Biochemist: The target is the Ribonuclease P protein component from Candidatus Levybacteria, and the binder is a nanobody. Both chains are numbered straight through from 1.
Target sequence: MLKKKYRLVGHSLGAKRKVEDALFILRISNNKQKDSRFGFIVSKSIDKRAVVRNRVKRVFRSLIEERIAGIKPGKDFSFIIKRKAIEADRNELSRSLISVLRKEEVLNEKTNS
Starting nanobody: QVQLQESGGGTVQPGGSLKLSCSAAPEDPISRYVMGWFRQAPGQEREFVAGISRSGGVAYYADSVKGRFTISRDNAMNAVYLQMNSVKAEDTAVYYCAAVEIRRGSDSMSMRRYWGQGTQVTVSS

This is the structural model for those sequences.
Amino acid sequence: MLKKKYRLVGHSLGAKRKVEDALFILRISNNKQKDSRFGFIVSKSIDKRAVVRNRVKRVFRSLIEERIAGIKPGKDFSFIIKRKAIEADRNELSRSLISVLRKEEVLNEKTNS
Amino acid sequence: QVQLQESGGGTVQPGGSLKLSCSAAPEDPISRYVMGWFRQAPGQEREFVAGISRSGGVAYYADSVKGRFTISRDNAMNAVYLQMNSVKAEDTAVYYCAAVEIRRGSDSMSMRRYWGQGTQVTVSS
């Protein structure tokens, strides 16, 4: 099944985290690289129509892109998109996405205010 | 690799205004990048200030500057700007322009960030 490329653990990599949201599952791990990487997965069991699966992936990529300047480097993000996300509008997805990223402290923000 | 040059830094009084610019050579069109501003005060980590989408249609800000600072871009002039209004002593820092290169796959994306050299902003009375 999953071998070398899903083992992001090299020397002293950070802990893997799994966050469950109503719209997606997010897995976060540290990588030893300068750049962050993002993966987007929609199972055929969620919707068999490729056009629908590709549309929701494009929405997730677009939402990440809008915020990408503020996302911390050196991390691997894997989004496993749930059926509910296909039915959600962009604002719902955006709110859930930003909330999870903030809670997991992967945004370059000061926490004071 | 894109080379970014910031300008417009200087000394400004509290409550005043200042506009920062960041540009690249014409052979390196910034339309390819999500652009951002960061700042670093002495003894602190570099912190995010503002970001703007490739088209300029979406801008977002750190809470500490929201309502006072405006990021904008002019892809035809190959430049991004930070308008700083109602500045406070806490805004004193070196300000860095950042360009984020996005590489897309069908199921993935990755980013690489490039930095300018920085421009000093000092808020003092």
Every structure and every outcome we discuss is computed, and none has been measured. The first mutant carries two substitutions in CDR3: valine in place of Ile102 and tyrosine in place of Met111. How would you label it for binding?

Structural biologist: A gain, by prediction, so both substitutions enter the working design. Met111 packs on the target's Ser36, Ile68 and Pro73 and pairs with Ser36 backbone to backbone. Tyr111 packs on the target's Asp35, Ser36, Phe38 and Ile68, and its side chain hydrogen-bonds to the backbone of Ser36. Val102 keeps Ile102's contact with the target's Glu65 but gives up the one with Ile68. Tyrosine probably suits this mixed surface because it offers both a ring and a hydroxyl, though the two substitutions came together and can't be credited separately.

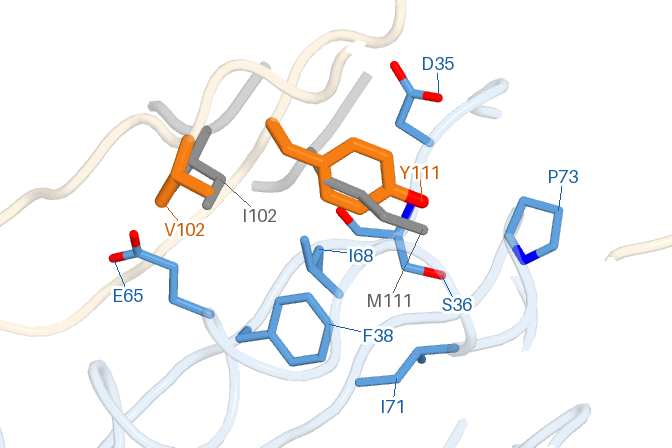
Met111 to tyrosine and Ile102 to valine, with old side chains in gray, new ones in orange and target residues, including Asp35, Ser36, Phe38, Glu65 and Ile68, in blue. These views use one predicted model apiece and draw its polar contacts as dashes; the text counts only contacts that most of the models share.

Biochemist: Next, another CDR3 pair: glycine in place of Asp107 and proline in place of Tyr111. What affinity change is expected?

Structural biologist: A decrease, so the working design stays as it is. Asp107 pairs backbone to backbone with the target's Phe40 and forms a salt bridge with its Lys57. Gly107 keeps the pairing but has no side chain for the bridge. Pro111 still packs on the target's Ser36, Phe38 and Ile68, but loses Asp35 and the hydrogen bond to Ser36. Lost polar contacts are a likely reason, but the pair doesn't show which position matters more.

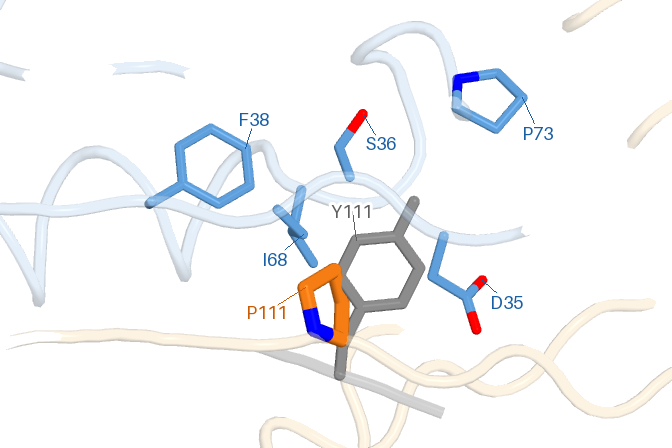
Tyr111 to proline, beside the target's Asp35, Ser36, Phe38, Ile68 and Pro73.

Biochemist: Now CDR2, with arginine in place of Tyr60. Where does that mutant stand relative to the working design?

Structural biologist: Far behind it, according to the prediction, and it is dropped. Tyr60 packs on the target's Glu66, Arg67 and Ala69, and its side chain hydrogen-bonds to the backbone of Glu66 and Ala69. Arg60 makes none of these contacts and sits close to the target's Arg67. Two positive charges near each other should repel, which probably adds to the cost of losing the tyrosine.

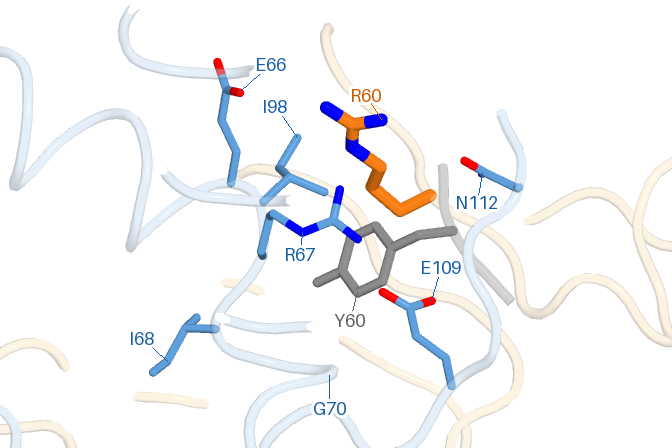
Tyr60 to arginine, with Glu66, Arg67, Ile68, Gly70 and Glu109 among the target residues drawn.

Biochemist: Back to CDR3, with Asp107 changed alone, this time to tyrosine. Gain, loss or neutral?

Structural biologist: A large predicted loss, and the aspartate stays. Asp107's backbone pairing with the target's Phe40 and its salt bridge with Lys57 both disappear. Tyr107 has only slight contact with the target's Arg7, Gly39 and Phe40, and the nearby Ser106 loses its backbone hydrogen bond to Arg61. The bulky ring probably prevents the loop from lying against the target as before.

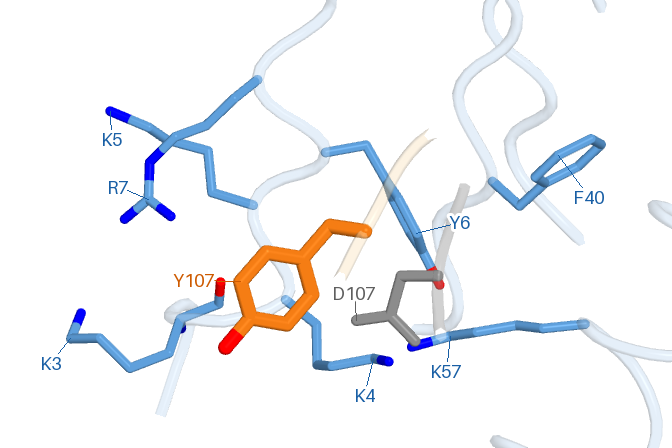
Asp107 to tyrosine, near the target's Lys5, Tyr6, Arg7, Phe40 and Lys57.

Biochemist: Two positions earlier in the loop, tyrosine replaces Gly105. What change in affinity do you expect?

Structural biologist: None to speak of, so the working design is unchanged. Gly105 lies near the target's Arg61 with little real contact. In the mutant, the backbone of residue 105 hydrogen-bonds to Arg61, while the new ring makes no clear contact of its own. Elsewhere, Met109 loses its packing on Ile68. Small gains and losses may simply cancel.

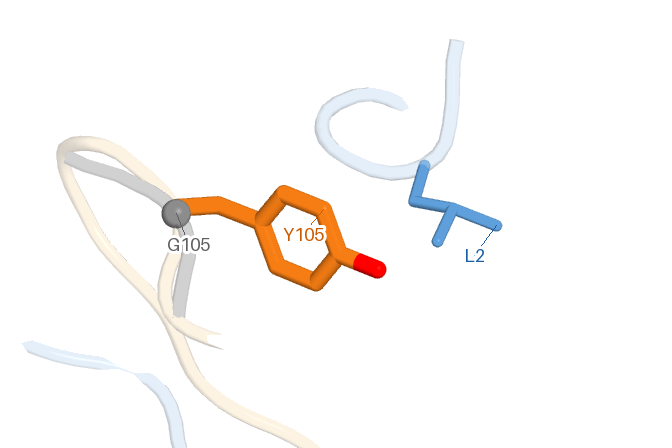
Gly105 to tyrosine, with the target's Leu2.

Biochemist: Another CDR3 pair: lysine in place of Tyr111 and tyrosine in place of Arg112. How does the mutant compare with the working design?

Structural biologist: It is predicted to fall far behind, and neither substitution is kept. Tyr111 has its packing and its hydrogen bond to Ser36, whereas Arg112 only skirts the target's Asp35. For the mutant, the model settles on no reliable binding arrangement, so there are no new contacts to interpret. Replacing an aromatic ring with a charged chain beside Phe38 and Ile68 is a plausible problem, but the effects of the two substitutions can't be separated.

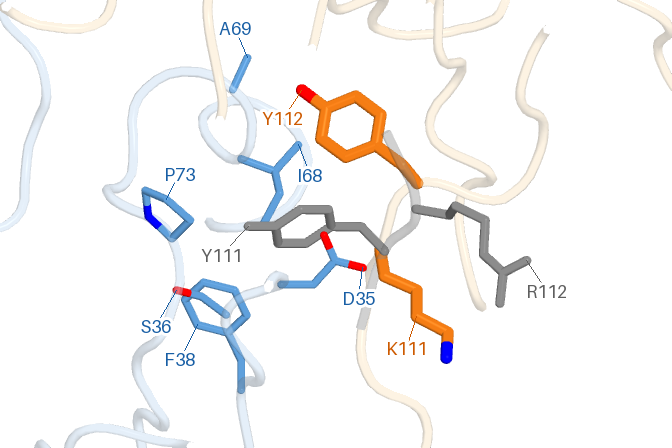
Tyr111 to lysine and Arg112 to tyrosine, with the target's Asp35, Ser36, Phe38, Ile68, Ala69 and Pro73.

Biochemist: Leucine in place of Met109, also in CDR3. What label does it get?

Structural biologist: A predicted gain, so Leu109 joins the working design. Met109 pairs backbone to backbone with the target's Phe38 and packs on Phe38, Arg61, Ile64, Glu65 and Ile68. Leu109 keeps the pairing and most of the packing, trading Ile68 for Phe40. A compact, branched aliphatic side chain probably fits this largely nonpolar site better than the longer methionine.

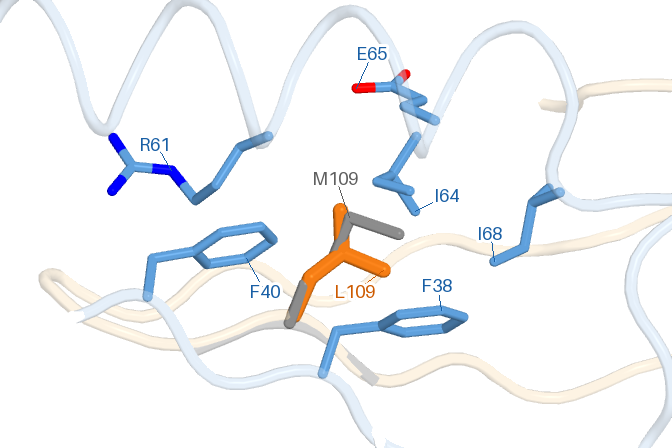
Met109 to leucine, surrounded by the target's Phe38, Phe40, Arg61, Ile64, Glu65 and Ile68.

Biochemist: Alanine in place of Ser106, in the same loop. What is the expected effect on affinity?

Structural biologist: Essentially none, and the serine stays. Ser106 meets the target's Arg61 through a hydrogen bond from its backbone, and Ala106 makes the same one. The serine hydroxyl has no recorded contact with the target, which probably explains why removing it costs nothing.

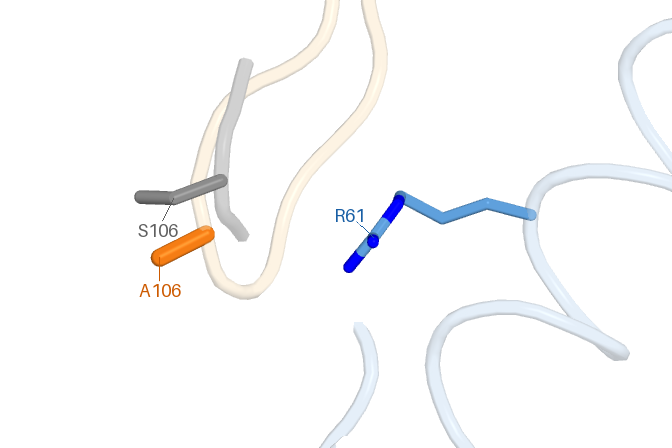
Ser106 to alanine, with the target's Arg61.

Biochemist: In CDR2, aspartate replaces Ser53. Ahead of the working design, behind it or level?

Structural biologist: Behind, by prediction, so Ser53 remains. Both the serine and the aspartate pack on the target's Glu66, but the aspartate brings a second negative charge to that spot. Repulsion between the two acids is the likely reason, even though Phe48 in the nanobody framework gains a backbone hydrogen bond with the target's Asn108.

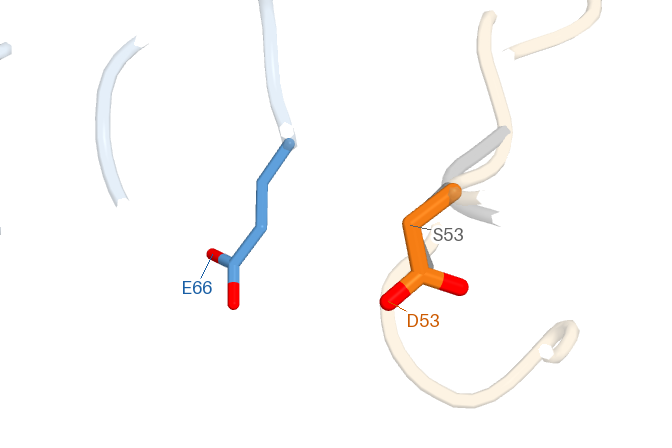
Ser53 to aspartate, facing the target's Glu66.

Biochemist: Still in CDR2, alanine replaces Gly51, which adds a single methyl group. How is it labeled?

Structural biologist: A large predicted loss, and the glycine stays. Residue 51 has only slight contact with the target's Ala69 in either form. The changes are around it: Val34 loses its packing on Glu65, and Tyr60 loses its hydrogen bonds to the backbone of Glu66 and Ala69. The extra methyl may be crowding its neighbors out of position.

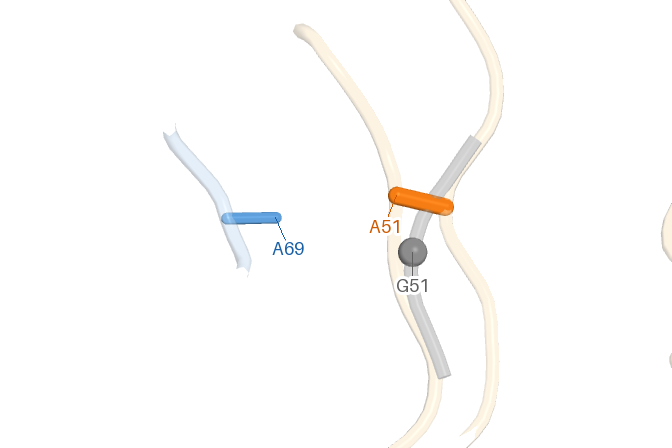
Gly51 to alanine, with the target's Ala69.

Biochemist: Return to position 109, now with phenylalanine in place of Leu109. What affinity change is expected?

Structural biologist: A large decrease, so Leu109 stays. Phe109 keeps the backbone pairing with the target's Phe38 and still packs on Phe38, Phe40, Arg61 and Ile64, losing only Glu65. Farther away, the nanobody's Asp63 loses a salt bridge with the target's Arg102. The rigid ring may be too large for a site that accepts leucine, although the contacts alone don't account for so large a drop.

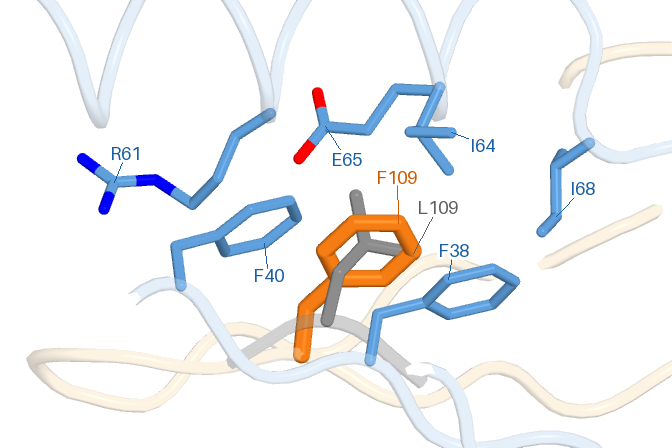
Leu109 to phenylalanine, with the target's Phe38, Phe40, Arg61, Ile64, Glu65 and Ile68.

Biochemist: Two CDR3 substitutions together: proline in place of Gly105 and histidine in place of Arg113. Where does this mutant stand?

Structural biologist: Far behind the working design, by prediction, and both are dropped. Gly105 now makes a backbone hydrogen bond to the target's Arg61, and Arg113 has slight contact with Ile71. The mutant has no dependable predicted pose, so its contacts can't be compared. Proline's rigid backbone may not suit the loop, but the histidine could share the blame.

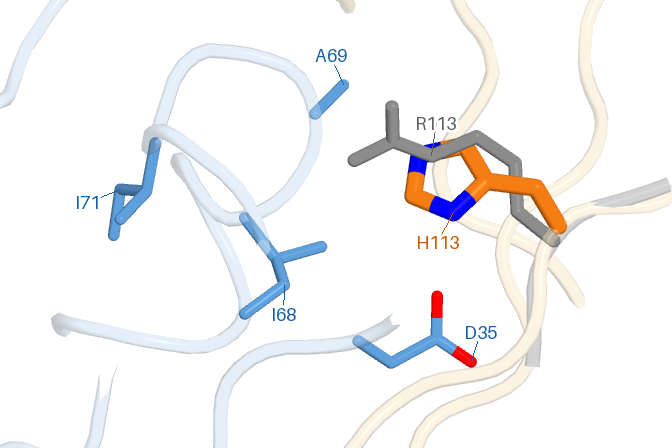
Arg113 to histidine, laid onto the earlier design's pose, with the target's Asp35, Ile68, Ala69 and Ile71.

Biochemist: Leucine in place of Gly105, on its own. Gain, loss or neutral?

Structural biologist: A large loss, by prediction, and the glycine stays. Leu105 keeps the backbone hydrogen bond to the target's Arg61 and adds packing on Leu2, while Asp107 loses its salt bridge with Lys57. The contacts don't explain the size of the drop. Bulk alone is a poor explanation, since tyrosine at this position came out level.

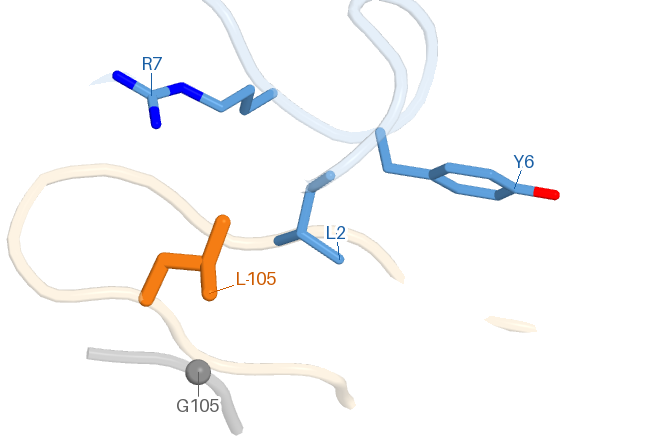
Gly105 to leucine, with the target's Leu2, Tyr6 and Arg7.

Biochemist: Phenylalanine in place of Tyr111, which removes just the hydroxyl. What is the expected affinity change?

Structural biologist: A large decrease, so the tyrosine stays. Phe111 still packs on the target's Phe38 and Ile68, but loses Asp35, Ser36 and the hydrogen bond to Ser36's backbone. The ring alone evidently isn't enough in the model, and the missing hydroxyl is the likely reason.

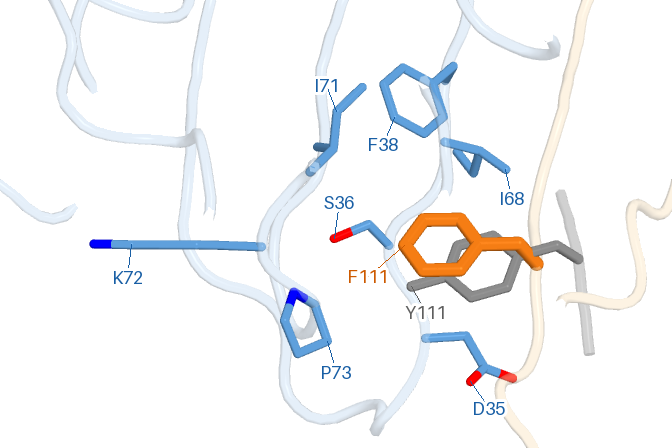
Tyr111 to phenylalanine, with Asp35, Ser36, Phe38, Ile68 and Pro73 among the target residues drawn.

Biochemist: Serine in place of Asp107. How does it compare with the working design?

Structural biologist: Level with it, by prediction, so the aspartate is retained. Ser107 keeps the backbone pairing with the target's Phe40 and replaces the salt bridge to Lys57 with a hydrogen bond. A small polar side chain probably preserves enough of the interaction here without a full charge.

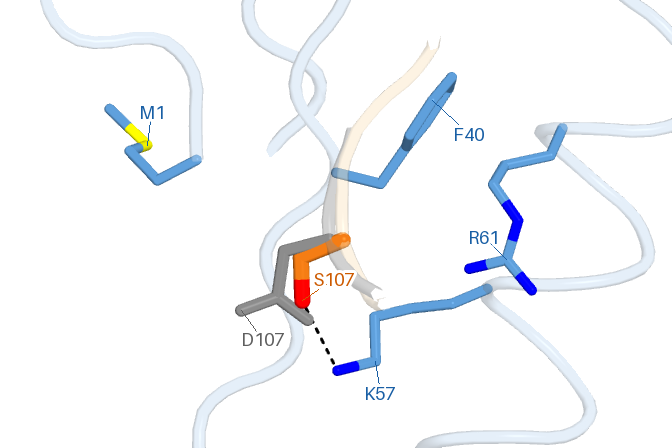
Asp107 to serine, with the target's Met1, Phe40, Lys57 and Arg61.

Biochemist: Phenylalanine in place of Val100, near the start of CDR3. What label?

Structural biologist: A predicted gain, and Phe100 enters the working design. Valine and phenylalanine pack on the same two target residues, Ile68 and Ala69. The larger aromatic side chain probably covers more of that nonpolar patch.

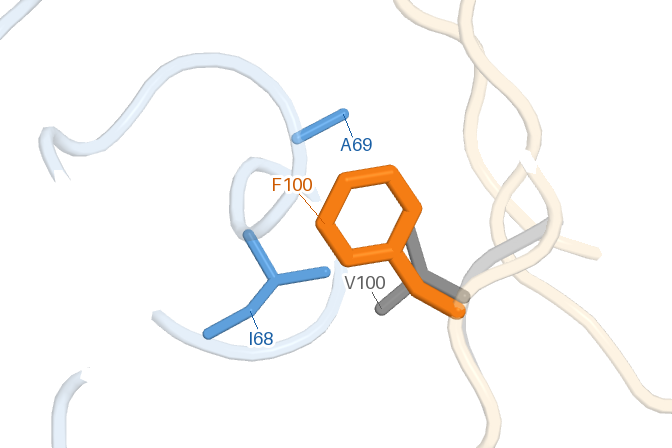
Val100 to phenylalanine, against the target's Ile68 and Ala69.

Biochemist: Methionine in place of Tyr111, in the current working design. What happens to the expected affinity?

Structural biologist: It decreases, and Tyr111 stays. Met111 packs on the target's Asp35 and Ile68 but loses Ser36, Phe38 and the hydrogen bond to Ser36. Methionine can supply nonpolar contact, but has no hydroxyl to replace the tyrosine's, which is probably part of the cost.

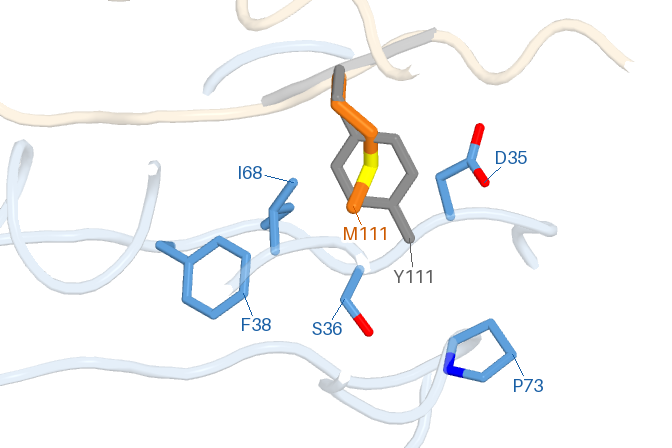
Tyr111 to methionine, with the target's Asp35, Ser36, Phe38, Ile68 and Pro73.

Biochemist: Which design is best overall, and how does it differ from the start?

Structural biologist: The working design with Phe100, Val102, Leu109 and Tyr111 is the best, and it is predicted to bind far better than the starting nanobody.
Final nanobody: QVQLQESGGGTVQPGGSLKLSCSAAPEDPISRYVMGWFRQAPGQEREFVAGISRSGGVAYYADSVKGRFTISRDNAMNAVYLQMNSVKAEDTAVYYCAAFEVRRGSDSLSYRRYWGQGTQVTVSS

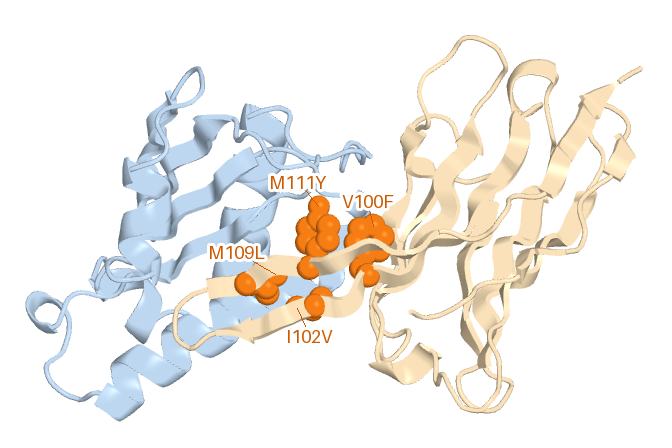
The whole final complex, with the target in pale blue, the nanobody in pale orange and the side chains that differ from the start as orange spheres.

Biochemist: What does this target want from a binder?

Structural biologist: The predictions favor a CDR3 that pairs along the target's strand at Phe38 and Phe40 while its side chains cover the nonpolar surface around Ile68. Position 111 wants tyrosine, for both ring and hydroxyl; phenylalanine and methionine each fall short alone. Position 109 favors leucine over methionine and disfavors phenylalanine. Position 100 favors a large aromatic over valine. The value of Val102 is unsettled, because it arrived with Tyr111.

At 107, a small polar residue that keeps the backbone pairing is favored: aspartate and serine come out level, and tyrosine does badly. Ser106 can become alanine, since its backbone does the work. Position 105 tolerates tyrosine but not leucine, for reasons the contacts leave open.

In CDR2, the predictions favor keeping Tyr60 for its packing and hydrogen bonds, Gly51 for its small size, and an uncharged Ser53 beside Glu66. Arg54 and Arg104 both form salt bridges with the target's Glu65, so they look worth keeping, though neither was varied. What to avoid is positive charge near Arg67, negative charge near Glu66, and bulk where the loops sit tight.